The target is 4a-hydroxytetrahydrobiopterin dehydratase from Leptospira, possibly a single domain of it: MSANRPQALTPTELEEVLKKLTQWKIVTENQIQKLARELRFKDFKEAFVFLNKVAEISEKFDHHAEIYNTYNFVRILLYTHTKTKITDLDREVAEEIEKLI

The starting design is an 88-residue minibinder: QSLTIRLSPEQMERIVAIPGMSPEERERHIRAHAGRPIRVADLADMVLDLAEDYGLDAERLARQVAGIPGDPVAARELRRLVREALRR

Predicted complex (target, then binder):
Amino acid sequence: MSANRPQALTPTELEEVLKKLTQWKIVTENQIQKLARELRFKDFKEAFVFLNKVAEISEKFDHHAEIYNTYNFVRILLYTHTKTKITDLDREVAEEIEKLI
Amino acid sequence: QSLTIRLSPEQMERIVAIPGMSPEERERHIRAHAGRPIRVADLADMVLDLAEDYGLDAERLARQVAGIPGDPVAARELRRLVREALRR
Repeated sequence: MSANRPQALTPTELEEVLKKLTQWKIVTENQIQKLARELRFKDFKEAFVFLNKVAEISEKFDHHAEIYNTYNFVRILLYTHTKTKITDLDREVAEEIEKLI
Repeated sequence: QSLTIRLSPEQMERIVAIPGMSPEERERHIRAHAGRPIRVADLADMVLDLAEDYGLDAERLARQVAGIPGDPVAARELRRLVREALRR
């Protein structure tokens, strides 16, 4: 049962995640580290198509990113709020989001 | 229909007053949750995460946490959700 709960990534594991997800970065907000992805699309319509697909992934995993959008720019932030840390669930959702791009 | 509650910073401090937790981690939980509506299901997940991370008995932690909001409906739901999760 406990094997299904999100597990915080060690610093070494975070480095490995960033080696694979090369367009992702770690940002810190209010002492909480988050995985971040920034994207620019052709226009607002294309950005919104992407966001709807992110919503589908979020519902599948029951895990929802912080999303910022203005016109063609999108920023996605991922962390696990119940642990206040980046977990393997965040990595998994980030991998699925990257497949959309 | 999700049941929601709000917790004061003081109530959150009591929830995360776990032996072995650093002051920095306690502060992160307070900043992330205090004063915001949270679902009782999210609180149950937090109890389960804390119990796993700190080697605590989840049902005992749930009973301790359930008394903090002062909301009997939320208390019963929290206990129910934690027990349900442990049976899976």

The site consists mostly of target loops. Binder helices 2 and 3 meet the target's His81, Thr82, Lys83, Thr84 and Lys85, while helix 2 also reaches target Gln31 and Ile32, and helix 3 reaches target Arg5 and Gln7. All structures and outcomes here are computed predictions, untested by experiment.

Every mutation is in the binder. Each mutant is made from, and compared with, the working design, meaning the best design so far.

What happens when the starting design takes Glu25Asp in helix 2 and Ala85Val in helix 5?

Prediction: Predicted affinity stays about level, and neither mutation is kept. The shorter Asp25 retains the negative charge and the salt bridge to target Lys85. Position 85 trades a glancing contact with target Met1 for one with Arg5. Binder Arg28 and His29 lose their packing against target Gln31 and Lys83 respectively, at no evident net cost.

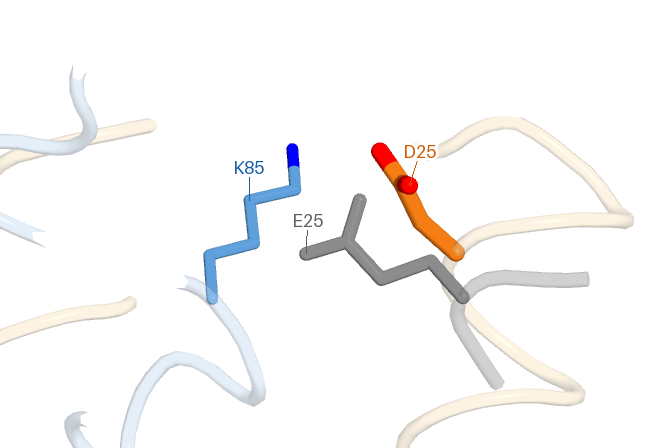
Glu25Asp beside target Lys85, with the old side chain in gray, the new one in orange and the target in blue. The close-ups each come from a single predicted structure, whose polar contacts are dashed; the text counts only contacts that most of the models share.

How does the design respond to Met46Asn, in helix 3?

Prediction: Predicted affinity falls sharply, so Met46 stays. The methionine lies against target Thr82, whereas the mutant cannot be placed reliably on the target. A short, polar amide is probably a poor substitute for a flexible, nonpolar chain against this threonine.

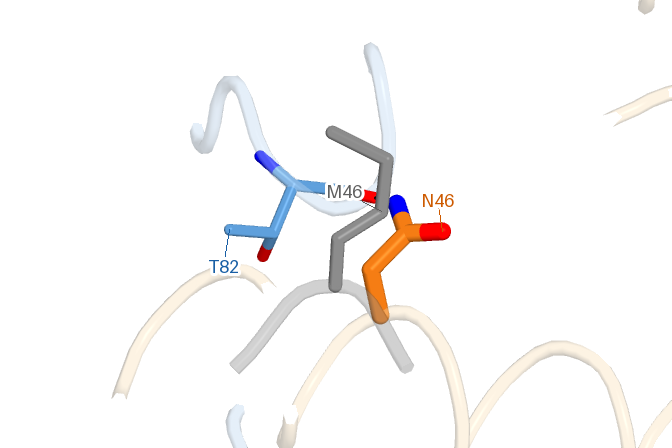
Met46Asn beside target Thr82.

What follows from pairing His29Arg with His33Trp in helix 2?

Prediction: There is a large fall in predicted affinity, and the pair is discarded. His29 rests on target Lys83 and Thr84, and His33 lies against target His81 and hydrogen-bonds to its backbone. The mutant has no dependable bound structure. Arginine may be repelled by the lysine, or tryptophan may be too bulky, but the effects are not separated.

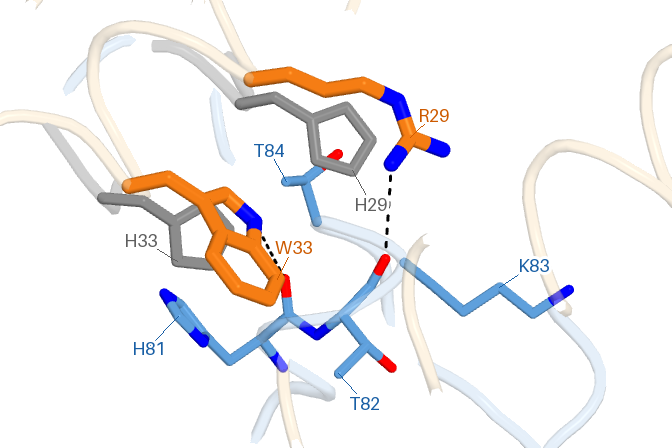
His29Arg and His33Trp with target His81 through Thr84.

What does His29Tyr do on its own?

Prediction: Predicted affinity rises, and Tyr29 enters the working design. Tyrosine keeps the histidine's packing against target Lys83 and Thr84, and also reaches Thr82, touching it and hydrogen-bonding to its backbone. The longer aromatic side chain seems to cover this loop better, even though binder Arg28 loses its hydrogen bond to target Thr84.

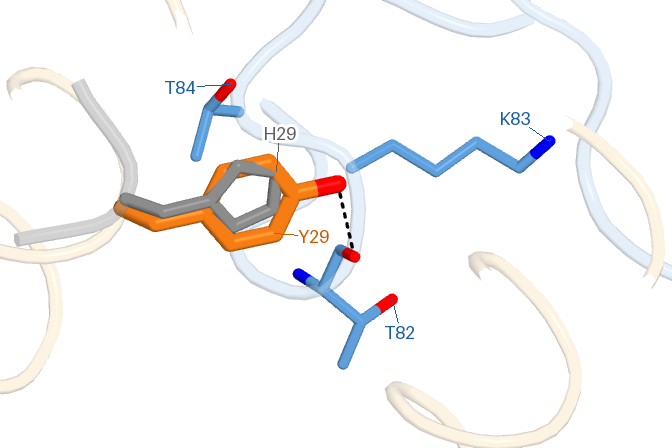
His29Tyr with target Thr82, Lys83 and Thr84.

With Tyr29 in place, what comes of His33Met in helix 2 and Arg36Gln in the following loop?

Prediction: The pair raises predicted affinity and is carried forward. Met33 gives up the hydrogen bond to the backbone of target His81 but lies against both His81 and Thr82. Position 36 has no lasting target contact before or after.

The surroundings shift too. Binder Ala32 now meets target Tyr79 and His81, and binder Asp42 meets Thr82, while binder Tyr29 lets go of Thr82 and Glu25 loses its salt bridge to target Lys85. A flexible methionine may let the helix settle more favorably, though neither mutation is tested alone.

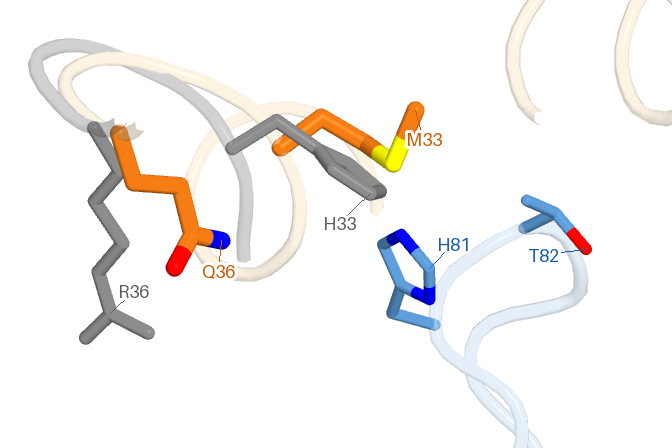
His33Met and Arg36Gln, shown with target His81 and Thr82.

Does Arg88Met, at the binder's C-terminus, make a difference?

Prediction: Predicted affinity hardly moves, and Arg88 is retained. The arginine only grazes target Ser2, and methionine makes no lasting contact, so this position appears to contribute little.

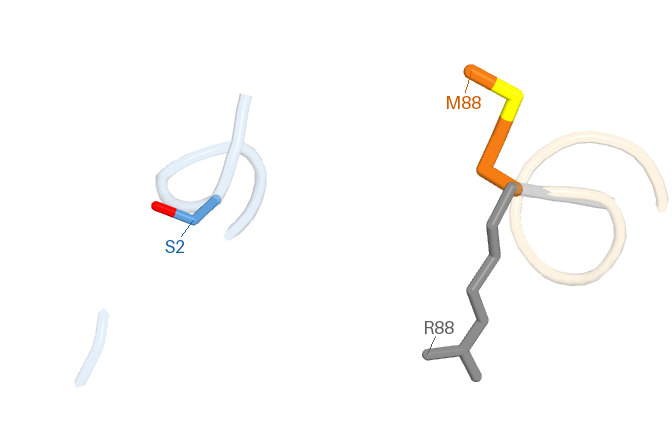
Arg88Met, shown with target Ser2.

How does a mutant with Arg28Ser and Tyr29Leu in helix 2 fare?

Prediction: Its predicted affinity falls steeply, leaving the working design unchanged. Arg28 stretches across target Gln31, Ile32 and Thr84, and Tyr29 covers target Lys83 and Thr84. No reliable binding arrangement emerges for the mutant. Serine lacks arginine's reach and leucine lacks a flat ring, so either could remove needed packing.

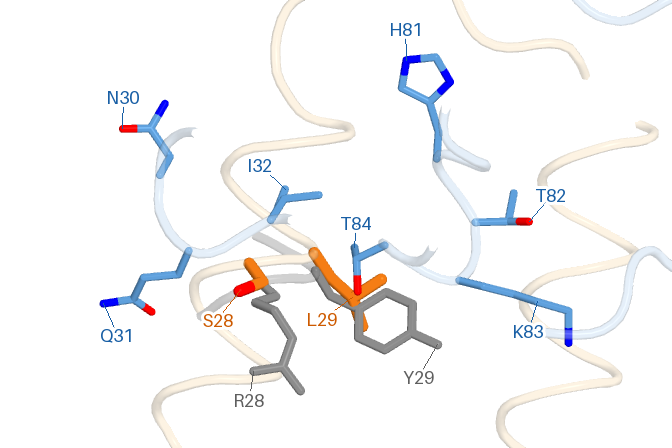
Arg28Ser and Tyr29Leu with target Asn30 through Ile32 and His81 through Thr84.

What is the effect of Ala32Tyr in helix 2 together with Ala85Leu in helix 5?

Prediction: Predicted affinity drops far below that of the working design, and both alanines stay. Ala32 sits against target Tyr79 and His81, while Ala85 merely brushes target Met1. The mutant's placement is uncertain. Since an earlier mutant tolerates valine at 85, the likelier problem is a tyrosine ring crowding the space occupied by the methyl group of Ala32.

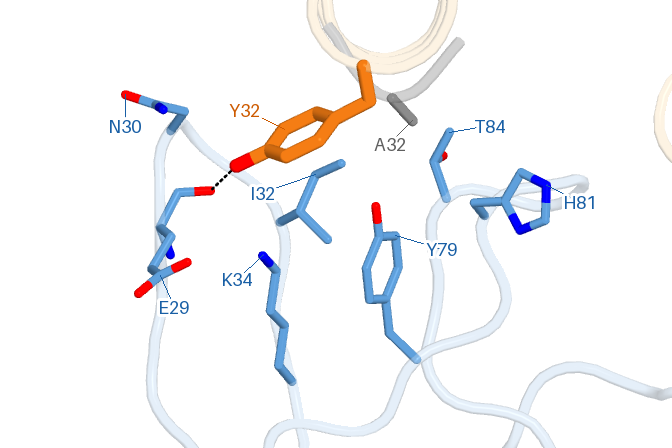
Ala32Tyr among target residues including Asn30, Ile32, Tyr79 and His81.

What if Tyr29Glu is combined with Met33His?

Prediction: A large fall in predicted affinity rules the pair out. Tyr29 and Met33 together cover target His81 through Thr84, and their replacements yield no trustworthy complex. Histidine at 33 is compatible with the earlier interfaces, which casts more suspicion on Glu29, a charged side chain with no ring to lay against the loop. A nearby target lysine apparently does not guarantee that an acid will suit.

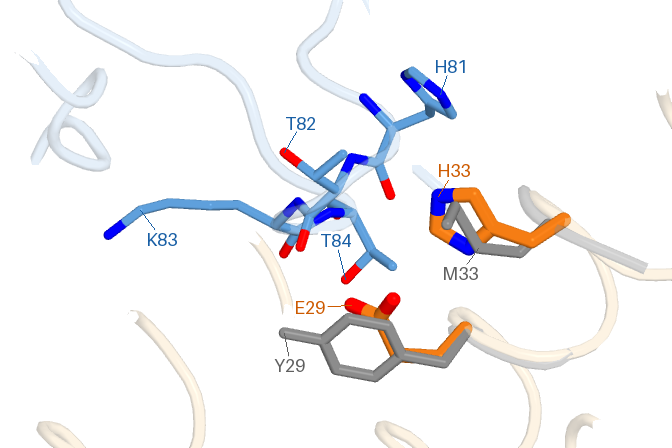
Tyr29Glu and Met33His with target His81 through Thr84, the mutant overlaid on the earlier design's pose.

Where do Arg31Val in helix 2 and Asp49Asn in helix 3 take the design?

Prediction: Predicted affinity goes up, and both mutations join the working design. Arg31 touches target Asn30, and valine keeps that contact while adding target Ile32, a natural nonpolar partner. Asp49 forms salt bridges with target Arg5 and Lys83. Neutral Asn49 instead hydrogen-bonds to Arg5 and to Thr82, including its backbone, and still leans on Lys83.

Nearby, binder Asp45 trades packing against target Arg5 for a salt bridge and a backbone hydrogen bond, and takes over from binder Asp42 against Thr82. Binder Glu52 loses a salt bridge to Arg5. This mutant alone cannot show which mutation brings the gain.

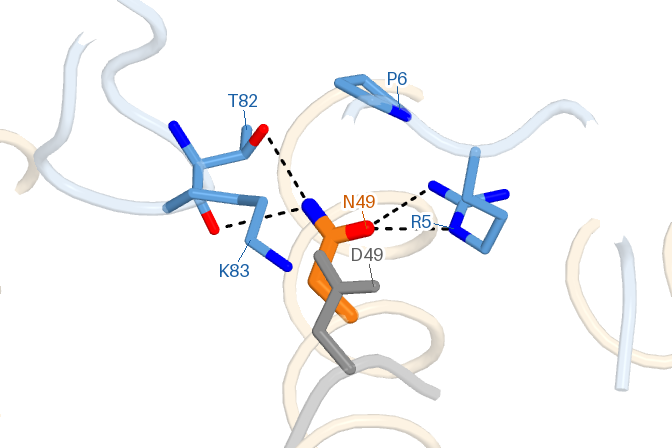
Asp49Asn with target Arg5, Pro6, Thr82 and Lys83.

What results from placing Asn49Trp and Glu52Trp on helix 3?

Prediction: Predicted affinity falls heavily, and neither is adopted. Trp49 lies across target Arg5, Pro6, Gln7 and Lys83 but makes none of the asparagine's hydrogen bonds. Trp52 loses the glutamate's hydrogen bond to target Gln7 and finds no stable partner. Binder Asp42 regains target Thr82, but binder Met46 leaves it and Tyr29 leaves target Lys83. Bulk seems a poor exchange for polar contacts here.

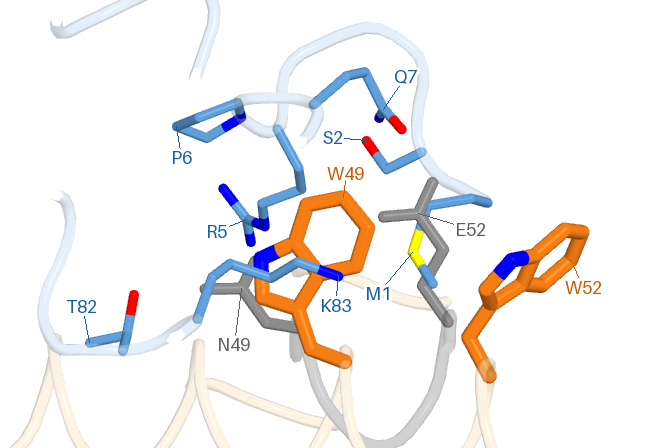
Asn49Trp and Glu52Trp with target residues including Arg5, Pro6, Gln7 and Lys83.

How do Arg39Asn, in the loop before helix 3, and Leu48Phe, within that helix, affect the design?

Prediction: The mutant is far lower in predicted affinity and is set aside. Asn39 loses the arginine's salt bridge to target Asp62. Phe48 rests against target Arg5 as leucine does, and binder Asp42 gains a hydrogen bond to target His81. The missing salt bridge is the most visible explanation, although a cost from phenylalanine cannot be excluded.

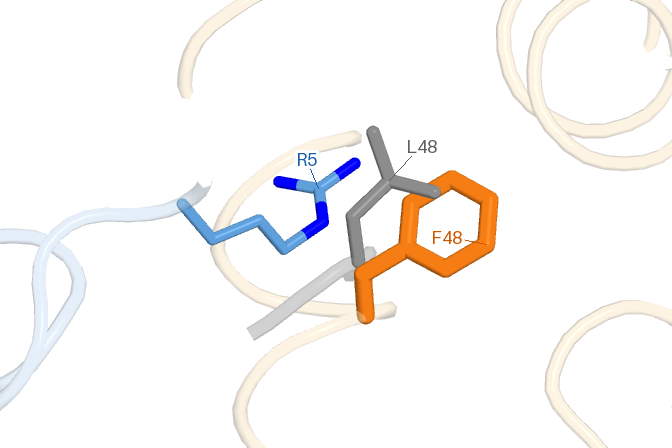
Leu48Phe beside target Arg5.

What happens when Asn49Asp alone restores the starting residue?

Prediction: Predicted affinity is essentially unchanged, and Asn49 remains. Aspartate exchanges the hydrogen bonds to target Arg5 and Thr82 for salt bridges to Arg5 and Lys83, and binder Glu52 replaces Asp45 in pairing with that arginine. The two polar networks appear about equally good, which suggests that Arg31Val supplies most of the earlier gain.

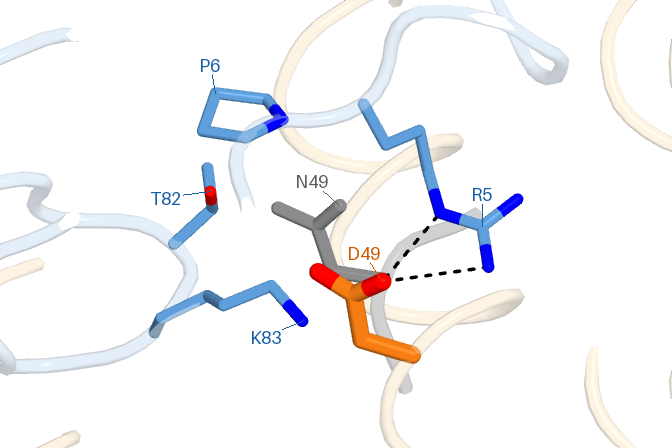
Asn49Asp with target Arg5, Pro6, Thr82 and Lys83.

What about Asn49Ser together with Glu52Leu?

Prediction: Predicted affinity falls a long way, so the working design stands. Ser49 hydrogen-bonds to target Lys83 but loses the asparagine's bonds to Arg5 and Thr82, and Leu52 cannot keep the bond to target Gln7. Binder Asp53 also loses its salt bridge to Lys83, and binder Asp42 parts from target His81. As with the tryptophans, disruption of the polar network is a plausible cause, with the share of each position unknown.

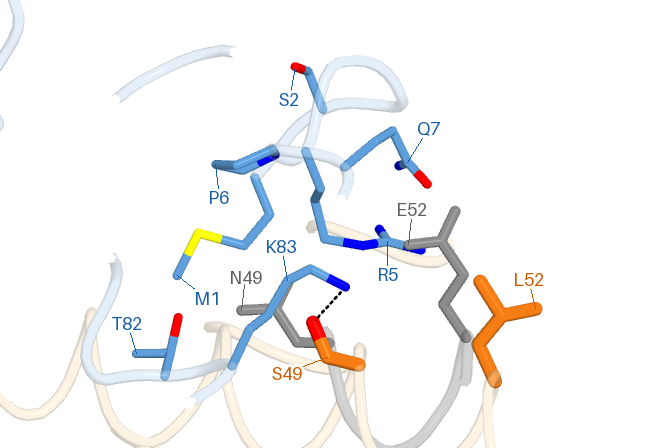
Asn49Ser and Glu52Leu with target residues including Arg5, Gln7, Thr82 and Lys83.

How does Leu48Met compare with the working design?

Prediction: The two are close in predicted affinity, and Leu48 is kept. Either side chain lies against target Arg5, so both seem to offer an adequate nonpolar surface for the arginine.

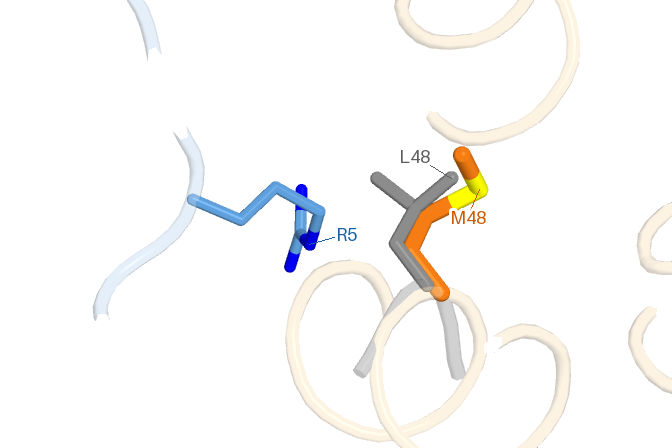
Leu48Met beside target Arg5.

What do Asp42Asn and Tyr54His, both in helix 3, do together?

Prediction: They raise predicted affinity and become part of the working design. Position 42 loses its charge and moves from target His81 to Thr82, while position 54 has no persistent target contact in either form. Binder Glu24 now touches target Gln31, and Arg28 recovers its hydrogen bond to target Thr84. However, binder Asp45 trades its polar bonds to target Arg5 for packing, and Asn49 keeps only its backbone-directed bond to Thr82. These mixed changes do not clearly explain the rise.

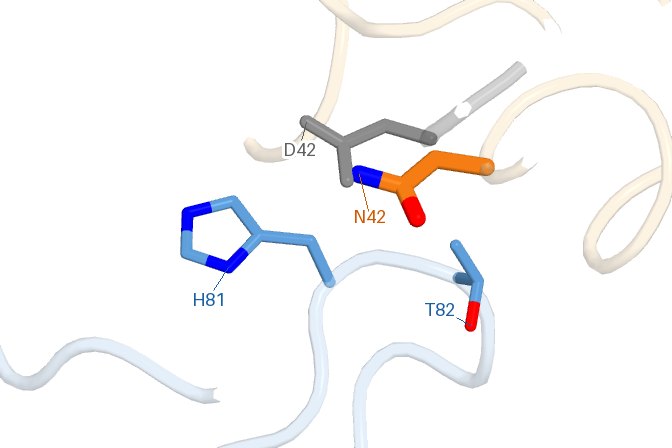
Asp42Asn with target His81 and Thr82.

What is the outcome of adding acids to helix 3 through Leu48Glu and Asn49Asp?

Prediction: Predicted affinity falls, and the mutations are dropped. Glu48 keeps the leucine's contact with target Arg5 and adds a salt bridge, while Asp49 swaps hydrogen bonds for salt bridges to target Arg5 and Lys83. Yet binder Tyr29 loses its packing against Lys83, and Asp53 its salt bridge. Because Asn49Asp alone is neutral in the previous working design, Glu48 or the combined crowding of negative charge is the likelier cause.

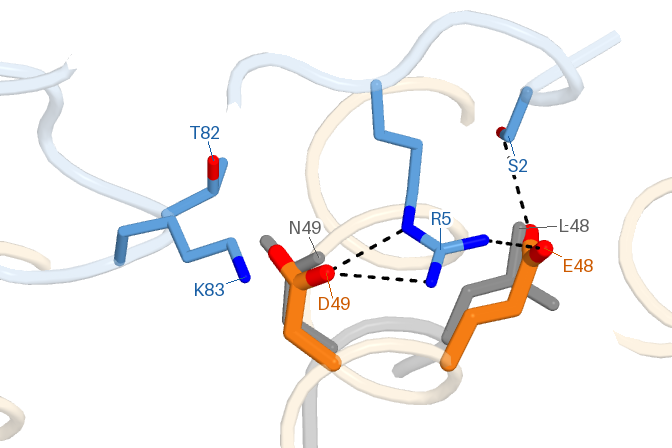
Leu48Glu and Asn49Asp with target Ser2, Arg5, Thr82 and Lys83.

How does Asp53Arg, in helix 3, turn out?

Prediction: The fall in predicted affinity is large, and Asp53 stays. The aspartate forms a salt bridge with target Lys83, while the mutant has no reliably modelled position on the target. Arginine presumably replaces that attraction with repulsion from an already positive loop.

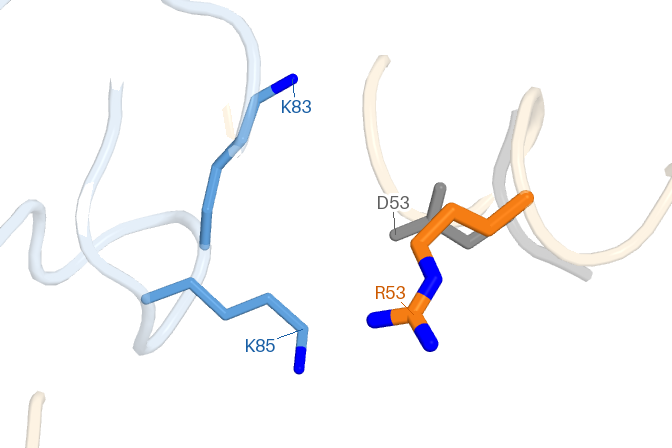
Asp53Arg with target Lys83 and Lys85.

What do Tyr29His and Met33Trp bring to helix 2?

Prediction: Predicted affinity falls markedly, and neither is carried forward. Tyr29 lies against target Lys83 and Thr84, and Met33 against target His81 and Thr82, but the mutant's contacts cannot be assigned with confidence. His29 supports an interface in the starting design, whereas both mutants containing Trp33 fare very poorly. This suggests, without isolating it, that tryptophan is too large at 33.

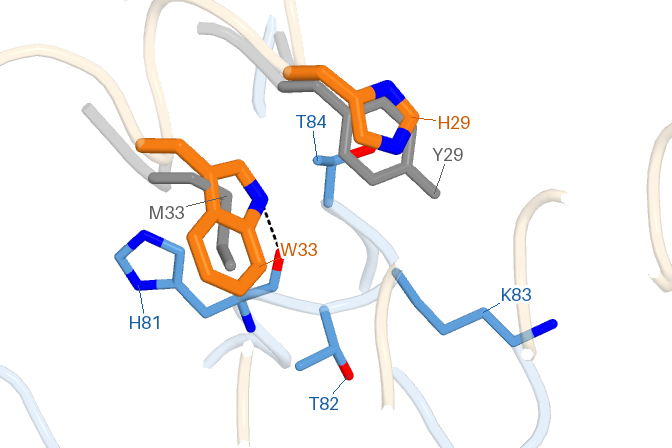
Tyr29His and Met33Trp with target His81 through Thr84.

The best design overall carries His29Tyr, Arg31Val, His33Met, Arg36Gln, Asp42Asn, Asp49Asn and Tyr54His. Its predicted affinity is far above that of the start, and its interface is modelled with confidence.

Its sequence is: QSLTIRLSPEQMERIVAIPGMSPEERERYIVAMAGQPIRVANLADMVLNLAEDHGLDAERLARQVAGIPGDPVAARELRRLVREALRR

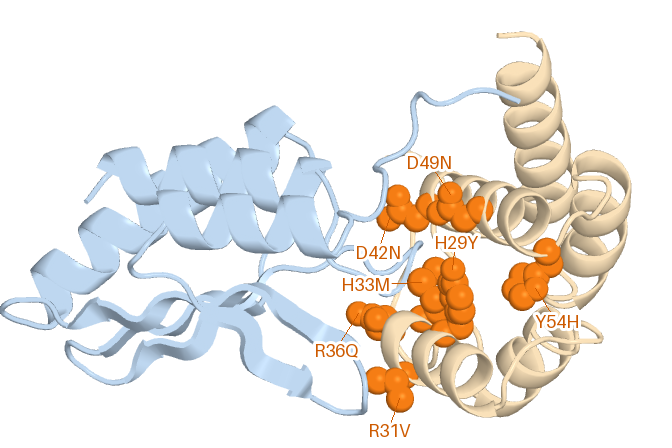
The whole final complex, with the target in pale blue, the binder in pale orange and side chains that differ from the start as orange spheres.

Against this target, the predictions favor a binder that packs closely around the loop from His81 to Thr84. On binder helix 2, that means a long Arg28 reaching target Gln31, Ile32 and Thr84, an aromatic Tyr29 over target Lys83 and Thr84, and a nonpolar Val31 beside target Ile32. A small Ala32 and a flexible Met33 fit against target His81. Of these, only Tyr29 is supported by a direct single mutation.

On helix 3, the clearest preferences are for Met46 against target Thr82 and an acidic Asp53 opposite target Lys83. Leucine or methionine suits position 48, and asparagine or aspartate suits 49, both facing target Arg5. The favored design also keeps binder Asp45 and Glu52 near that arginine, Asn42 against target Thr82, and Arg39 paired with target Asp62. Binder positions 25, 85 and 88 show no gain from the substitutions tried.

The predictions disfavor a short polar residue at 46 and a positive charge at 53. Less certainly, since the mutations come in pairs, they disfavor large rings at 32 and 33, loss of the ring at 29, and replacement of the polar network at 49 and 52. Extra acids around target Arg5 also deserve caution, because new salt bridges can come at the expense of existing contacts.